Reshaping a nanobody against a BrnT family toxin

The target was a BrnT family toxin from an unclassified Acidiphilium, possibly a single domain of the protein.

Target sequence: MIFEWNEAKRERVLTERGIDFLDLAASLFDGRAVITMPSRRGDEERFITIGLIEGRSFALVWVRRDEAIRLITARRARDGEERTYRTVHG

The binder was a nanobody of 124 residues. Both chains are numbered sequentially, without an antibody numbering scheme.

Starting design: QVQLVESGGGLVQAGGSLTLSCVASGRTSSILLMGWFRQAPGKEREFVAAIDWIVGRTNYADSVKGRFTISRDDAKNTVYLQMNSLKPEETAVYYCAASRIQVDVPLISIYSYWGQGTQVTVSS

The predicted pose of the binder on its target:
Amino acid sequence: MIFEWNEAKRERVLTERGIDFLDLAASLFDGRAVITMPSRRGDEERFITIGLIEGRSFALVWVRRDEAIRLITARRARDGEERTYRTVHG
Amino acid sequence: QVQLVESGGGLVQAGGSLTLSCVASGRTSSILLMGWFRQAPGKEREFVAAIDWIVGRTNYADSVKGRFTISRDDAKNTVYLQMNSLKPEETAVYYCAASRIQVDVPLISIYSYWGQGTQVTVSS
């Protein structure tokens, strides 16, 4: 598993939201139950991975690169995204 | 926009092995999950195995764990199902399926693309 990211973006998301999306990605892809679905964004096919970490739901936004996952941003999951996760995984 | 073509079905004796293949073509970059379902006459289509197109996580029905192995070849957009120690009750049409959504549970409703199926017959 290879991650790519823009470091300035990672620092900004960490500062503004308290979320280190590199740490989040490592946690969400460590074997825990997640949901991944496409995200509407025009030309670029983005994906959102939703998962729970210590009772809190998060959304990780990424795009596919050849042999890597490029991390774009992260946030708390929206209410609808959390409901979808809980409907599927309980 | 995605076509799935299964192959590898046939007649095999109980205890035998078969490998099924499923090739995806078309707009395959959107696929996040591929899997196998099976349907015996008069029964509902049931989950067998799935593999995600993100990190390669696998999921198996309890009835096939330890005997079946799902794998993928990313370069060929192909998923394989190695079936060992086959039992007569596993006689069914096996369907390849693909989804633009990845979940870690066997949820048939998320699969939007289906193959035509390949017959597997396990004789006593």
């Amino acid at each position: 598993m290879i991650f790519e990211w823009n470091e300035a973006k990672r620092e900004r998301v960490l500062t503004e939201r308290g979320i280190d999306f590199l740490d989040l990605a490592a946690s969400l892809f460590d074997g825990r139950a997640v949901i991944t679905m496409p995200s509407r964004r025009g030309d670029e096919e983005r994906f959102i991975t939703i998962g729970l970490i210590e009772g809190r739901s998060f959304a990780l936004v990424w795009v596919r690169r050849d042999e890597a996952i490029r991390l774009i941003t992260a946030r708390r999951a929206r209410d609808g995204e959390e409901r979808t996760y809980r409907t599927v995984h309980g | 926009q995605v076509q799935l073509v299964e192959s590898g079905g046939g007649l095999v004796q109980a205890g035998g092995s078969l490998t099924l293949s499923c090739v995806a073509s078309g707009r395959t970059s959107s696929i996040l999950l591929m899997g196998w379902f099976r349907q015996a006459p008069g029964k509902e289509r049931e989950f067998v195995a799935a593999i995600d197109w993100i990190v390669g996580r696998t999921n198996y029905a309890d009835s096939v764990k330890g005997r079946f192995t799902i794998s993928r070849d990313d370069a060929k957009n192909t998923v394989y199902l190695q079936m060992n120690s086959l039992k007569p009750e596993e006689t069914a049409v096996y369907y390849c399926a693909a989804s633009r959504i990845q979940v870690d549970v066997p949820l048939i409703s998320i699969y939007s693309y289906w193959g035509q199926g390949t017959q597997v017959t396990v004789s006593s």

The site on the toxin centred on strands carrying Ile35, Thr36, Phe47, Trp62 and Arg64. Around them lay loop residues, including Gly31 to Val34 and Glu45, and the helical residues Phe29, Val88 and His89. All the structures and outcomes here came from computational prediction, and real binding may differ. Each variant was made from the best design so far, the working design, and compared with it.

We began with L32F, in CDR1, where the binder's leucine rested against the toxin's Thr36 and Phe47. The change was predicted to weaken binding severely. No reliable complex emerged, so there were no new contacts to read. Phenylalanine is just as hydrophobic but larger and more rigid, and its ring may not have fitted against the strands.

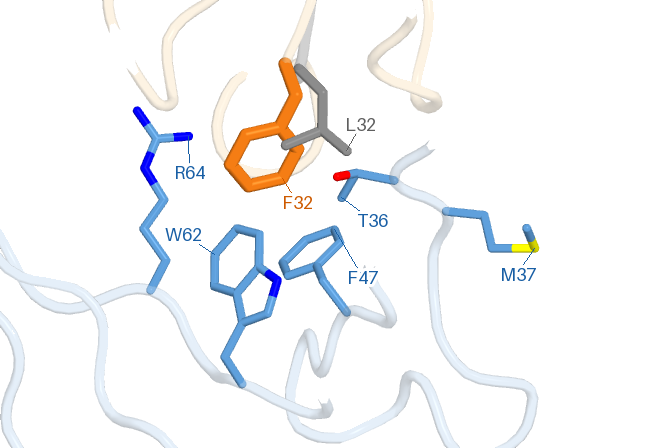
L32F beside the toxin's Thr36 and Phe47, with the old side chain in gray, the new one in orange and target residues in blue. In every panel, a dashed line is a polar contact in that particular model; the text goes by what most predictions agree on, which may be fewer bonds.

L32D put an acid in place of that same leucine on Thr36 and Phe47. It underperformed badly in silico, again without a trustworthy placement. Burying a charge against an aromatic ring is costly, so the position seemed to need both nonpolar character and a particular shape.

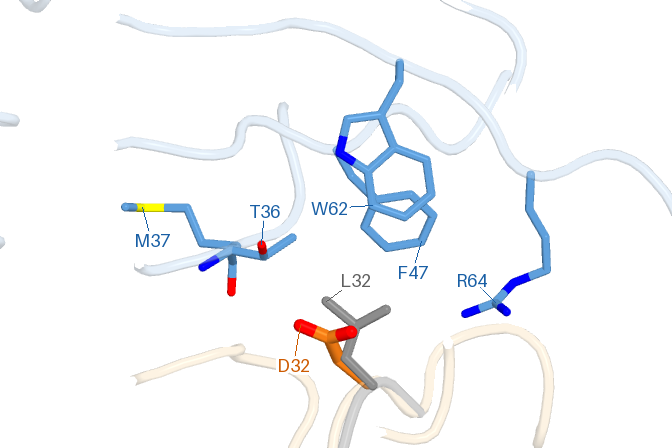
L32D, overlaid on the earlier design's pose, near the target's Thr36, Phe47 and Trp62.

In CDR2, I54L altered an isoleucine that lay against the toxin's Phe29, Thr36 and Trp62. This was predicted to strengthen binding, and the variant became the working design. Leucine kept Phe29 and Trp62 but left Thr36. The binder's Trp53 traded its backbone hydrogen bond to Arg64 for packing against the toxin's Trp62, Arg64 and Ile69, while its Val55 let go of Met1. Moving the side-chain branch probably allowed the neighbouring tryptophan to settle more fully.

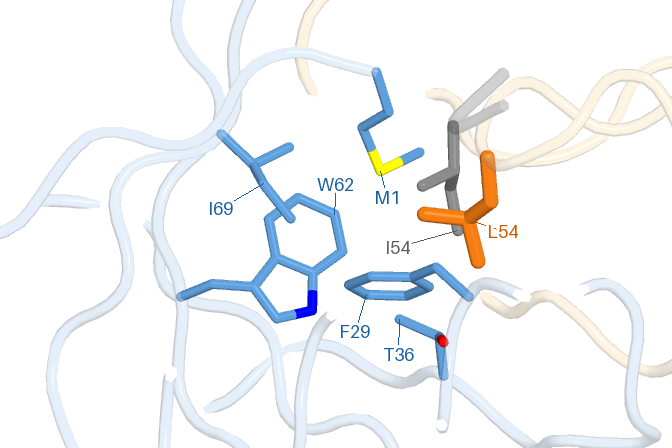
I54L among the target's Phe29, Thr36 and Trp62.

Next came L54F+I101N+V105L. The binder's Leu54 sat on the toxin's Phe29 and Trp62, while in CDR3 its Ile101 covered Met37 and its Val105 grazed Val88 and His89. Predicted binding weakened sharply, and the nanobody could not be placed with confidence. Crowding by the larger side chains or the loss of nonpolar cover on Met37 could have been responsible.

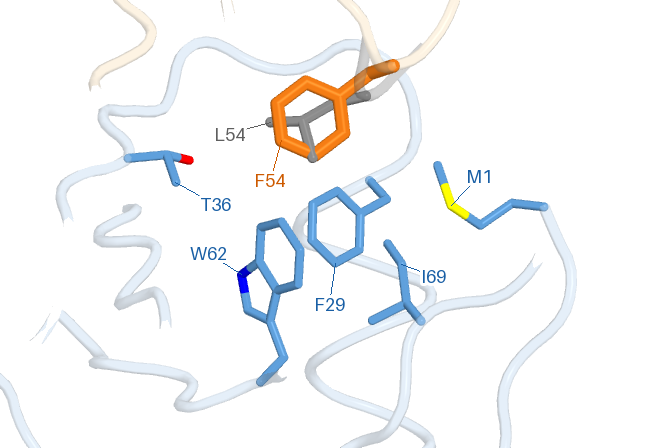
The L54F change, with the target's Phe29, Trp62 and Ile69.

R57Y replaced a CDR2 arginine that leaned on the toxin's Gly31 and hydrogen-bonded to its backbone. The variant underperformed in silico. Tyrosine preserved both interactions, and the binder's Val55 regained Met1. However, its Trp53 slipped off Trp62 and Ile69, and its Asp104 lost a hydrogen bond to the toxin's Val34 backbone. The stiff ring may have reached Gly31 only by disturbing the fit elsewhere.

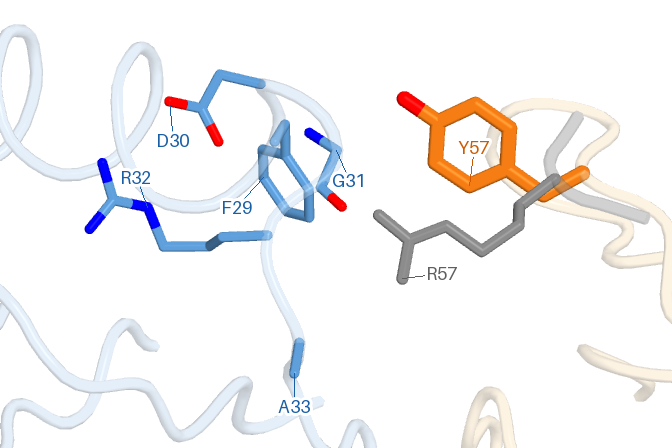
R57Y next to the target's Gly31, Arg32 and Ala33.

Back in CDR1, T28I changed a threonine that only brushed the toxin's Arg64. Predicted binding stayed about level, and the change was not kept. Isoleucine made the same glancing contact, presumably because this position lay too far out for added nonpolar surface to matter.

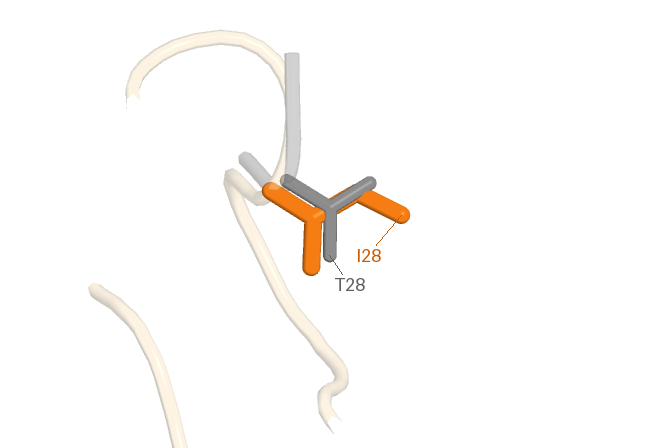
T28I, with no target residue close enough to be drawn.

S30M lengthened a binder serine that lightly touched the toxin's Glu45 and Phe47. In silico it performed much like the working design, so serine stayed. Methionine engaged those residues no more closely, and a new hydrogen bond from the binder's Ser29 to Glu45 brought no evident benefit.

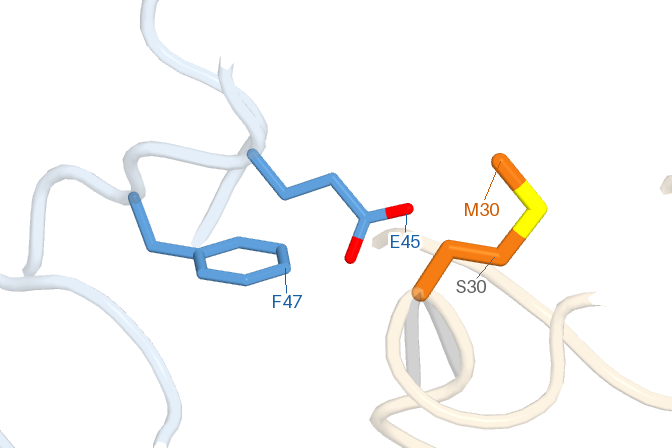
S30M near the target's Glu45 and Phe47.

V103M changed a CDR3 valine nestled against the toxin's Ile35 and Val88. The prediction was essentially unchanged, and valine was retained. Methionine held both partners, while the binder's Val105 took over from its Leu107 in covering Val88. This patch apparently accepted a longer, flexible side chain without rewarding it.

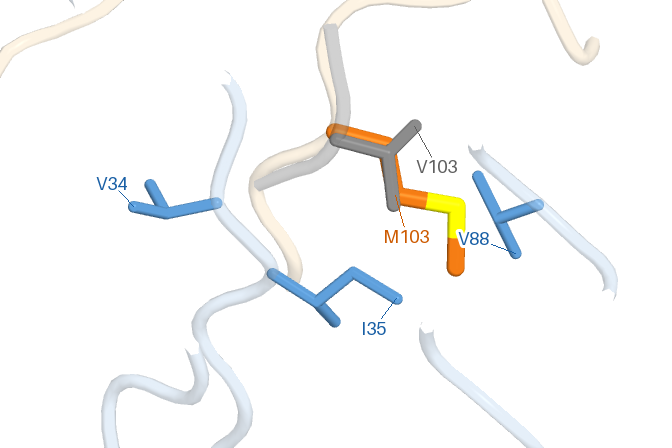
V103M against the target's Ile35 and Val88.

With V105T, a hydroxyl replaced a methyl on the binder valine that skimmed the toxin's Val88 and His89. Binding was predicted to weaken. Threonine formed a hydrogen bond to the Val88 backbone, but the binder's Asp104 lost its bond to the Val34 backbone. The new bond may have drawn the loop away from a more useful one.

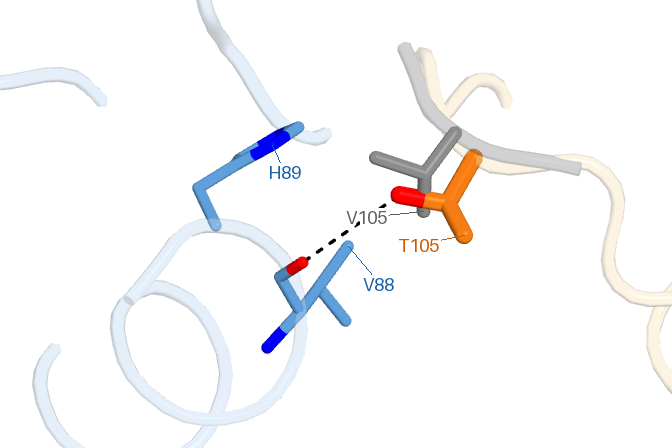
V105T beside the target's Val88 and His89.

R27K+S29E+V103Y involved two loops. The binder's Arg27 grazed the toxin's Glu45, its Ser29 made a backbone hydrogen bond to Arg64, and its Val103 lay on Ile35 and Val88. The combination underperformed in silico. Lysine made no lasting contact, and glutamate only brushed Phe47 and Arg64, without the hydrogen bond. Tyrosine kept Ile35 and Val88, but the binder's Leu107 came off Val88. Since the methionine variant had tolerated a similar loss of Leu107, suspicion fell partly on CDR1, though no change was isolated.

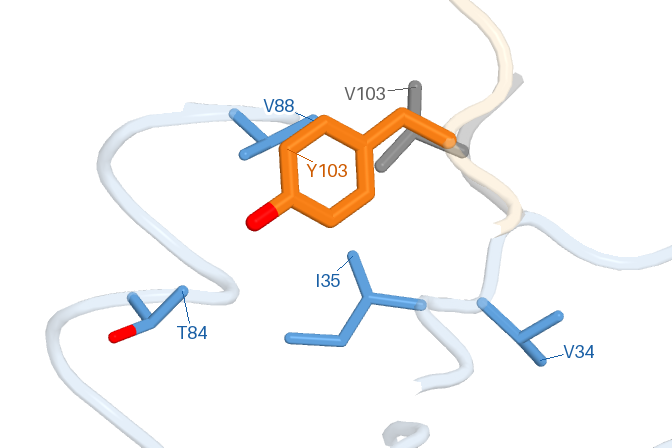
The V103Y change, with the target's Ile35, Thr84 and Val88.

L54Y returned to the binder leucine lying on the toxin's Phe29 and Trp62. This change was predicted to weaken binding. Tyrosine kept Phe29 but touched Met1 instead of Trp62. The ring was probably too long for the space that leucine filled and had to point elsewhere.

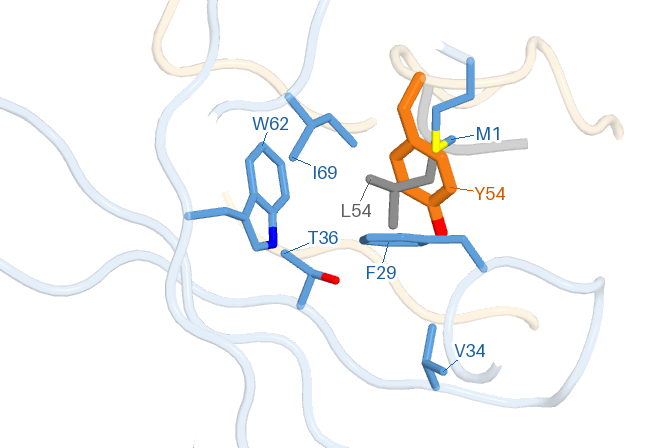
L54Y with the target's Met1, Phe29 and Trp62.

In S29Y+L32F+Q102I, the binder's Ser29 had been bonded to the toxin's Arg64 and its Leu32 seated on Thr36 and Phe47, while its Gln102 paired backbone to backbone with Thr36. The variant underperformed by a wide margin in silico and gave no dependable binding geometry. L32F had done that alone, so little could be learned about the other two changes.

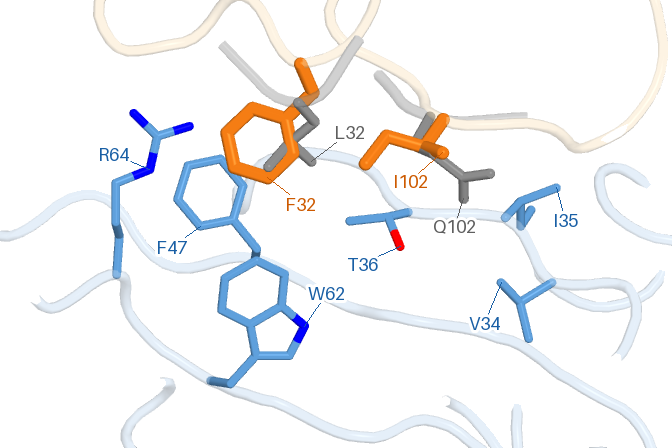
L32F and Q102I around the target's Ile35, Thr36 and Phe47.

S29Y+L32S+D104G changed the same two CDR1 residues, with their contacts to the toxin's Arg64, Thr36 and Phe47. It also removed the binder's Asp104, which bonded to the Val34 backbone and rested against His89. A large loss of binding was predicted, with the complex left uncertain. Serine probably covered Phe47 poorly and glycine could have loosened CDR3, but their effects could not be separated from that of the tyrosine.

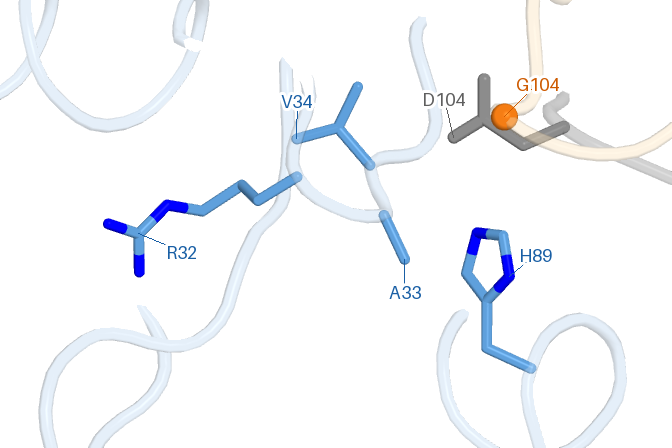
The D104G change near the target's Ala33, Val34 and His89.

L54S+R57S+L107V shortened three binder side chains: Leu54 on the toxin's Phe29 and Trp62, Arg57 on Gly31, and Leu107 on Val88. It fell far short of the working design in silico, and no convincing arrangement was found. Withdrawing from several patches at once plausibly left too little matching surface to hold the nanobody in place.

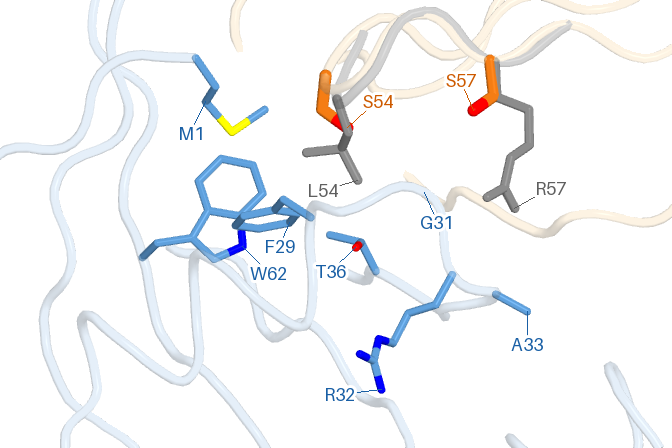
L54S and R57S, overlaid on the earlier design's pose, with the target's Phe29, Gly31 and Trp62.

Then came V55S+Q102V+D104G. The binder's Val55 lay against the toxin's Phe29, its Gln102 paired with the Thr36 backbone, and its Asp104 engaged Val34 and His89. Binding was predicted to weaken greatly. Serine left Phe29 and merely grazed Met1, and glycine had no persistent partner. Valine at 102 kept the pairing, as a main-chain interaction allows. The binder's Val103 gained a backbone bond to His89, but its Ser29 lost Arg64 and its Leu107 lost Val88. Losing the side chains at 55 and 104 seemed the likelier cause, although neither was tested alone.

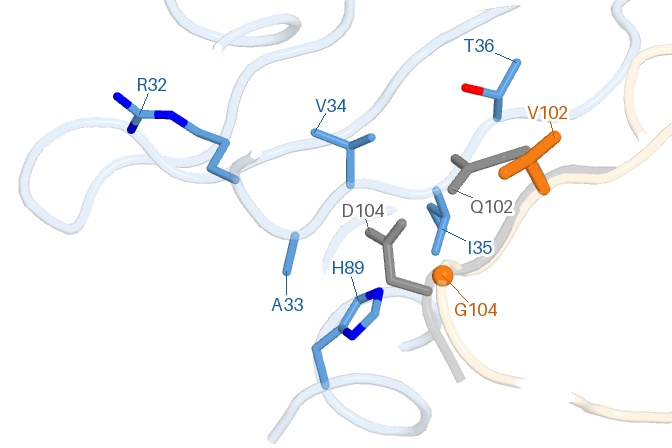
Q102V and D104G along the target's Val34, Ile35 and Thr36.

R57E reversed the charge of the binder arginine that lay on the toxin's Gly31 and bonded to its backbone. The result underperformed in silico. Glutamate found no stable contact, probably because a carboxylate cannot donate a hydrogen bond to a backbone carbonyl. Taken with the tyrosine result, this suggested a need for a donor on a long, flexible arm.

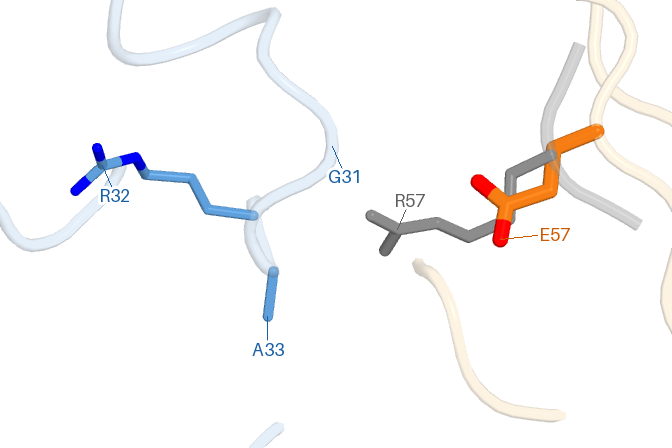
R57E by the target's Gly31, Arg32 and Ala33.

R27N+W53Q+R57H replaced the binder's Arg27, which skimmed the toxin's Glu45, its Trp53, spread across Trp62, Arg64 and Ile69, and its Arg57 on Gly31. The prediction was for weaker binding. Asparagine still brushed Glu45, but glutamine only grazed Arg64 and histidine held nothing consistently. The binder's Ile31 also lost its backbone bond to Arg64, and its Asp104 left His89. Giving up the broad indole surface and the arginine's reach probably both contributed.

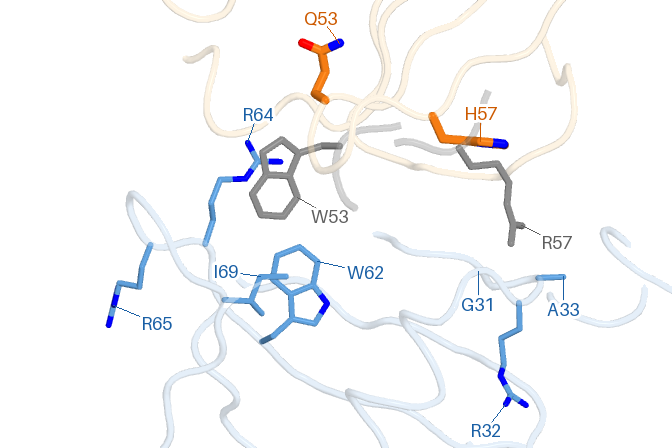
W53Q and R57H with the target's Gly31, Trp62, Arg64 and Ile69.

S109E added a charge in CDR3, at a serine with no regular contact with the toxin. It outperformed the working design in silico and took its place, with Leu54 carried along. Glutamate made no regular contact either, so the contacts did not explain the gain. An effect on loop shape or overall charge was possible.

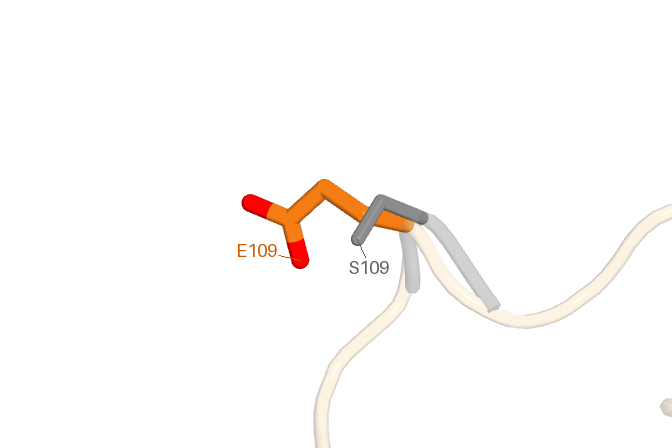
S109E, shown without target residues because none is near enough.

S29F+L54I+D104N touched all three CDRs. The binder's Ser29 made its backbone bond to the toxin's Arg64, its Leu54 lay on Phe29 and Trp62, and its Asp104 engaged Val34 and His89. Together the changes were predicted to strengthen binding, and all were kept. The new phenylalanine preserved the backbone bond and added packing against the toxin's Arg64 and Asp66. Isoleucine recovered Thr36, while asparagine kept the Val34 bond and rested on Ala33 instead of His89. Hydrogen bonds also appeared from the binder's Ser30 to Glu45 and from its Gln102 to Thr36. Broader coverage was a plausible reason, but no single change could be credited, particularly as leucine had earlier beaten isoleucine at 54.

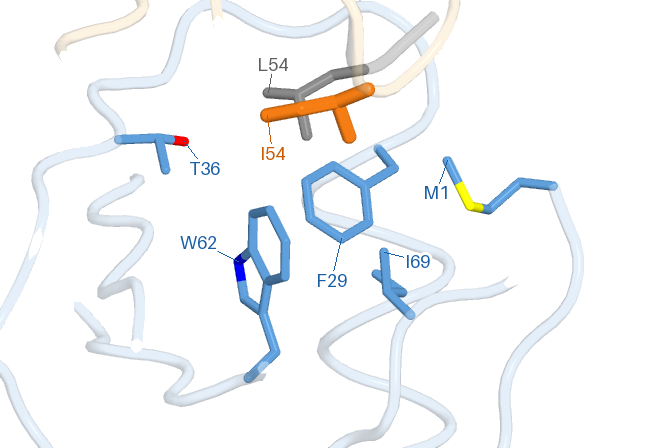
The L54I change among the target's Phe29, Thr36 and Trp62.

That variant was the best overall. It differed from the start by S29F+D104N+S109E, with position 54 back at isoleucine. It far outperformed the starting design in silico, and its interface was predicted with confidence.

Final design: QVQLVESGGGLVQAGGSLTLSCVASGRTFSILLMGWFRQAPGKEREFVAAIDWIVGRTNYADSVKGRFTISRDDAKNTVYLQMNSLKPEETAVYYCAASRIQVNVPLIEIYSYWGQGTQVTVSS

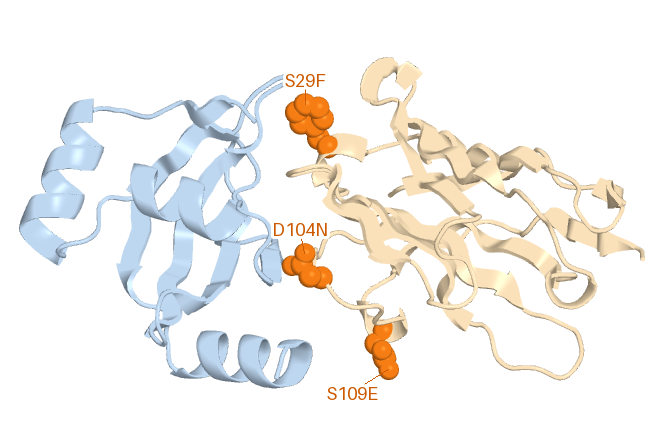
The whole final complex, with the target in pale blue, the binder in pale orange and side chains that differ from the start as orange spheres.

So what did this toxin want from a binder? The predictions favored well-fitted aliphatic side chains at the centre: leucine at binder position 32 against the toxin's Thr36 and Phe47, and leucine or isoleucine at 54 against its Phe29 and Trp62. Beside them, the best design had the binder's Trp53 over Trp62, Arg64 and Ile69, and its Val55 on the toxin's Phe29. Arginine at 57 was preferred for reaching the target backbone around Gly31.

Along CDR3, the predictions favored backbone pairing between position 102 and the toxin's Thr36, valine or methionine at 103 on Ile35 and Val88, aspartate or asparagine at 104 bonding to Val34, and valine over threonine at 105. The binder's Ile101 on Met37 and its Arg100 salt bridge to Glu45 remained in the final design, though neither was tested alone. At the edge, positions 28 and 30 tolerated the changes tried, phenylalanine at 29 belonged to the best combination, and glutamate at 109 helped for reasons unknown.

The predictions argued against a ring or an acid at 32, a ring at 54, tyrosine or glutamate at 57, and trimming several contacting side chains together. They also gave little reason to pursue a new hydrogen bond that came at the cost of an existing one.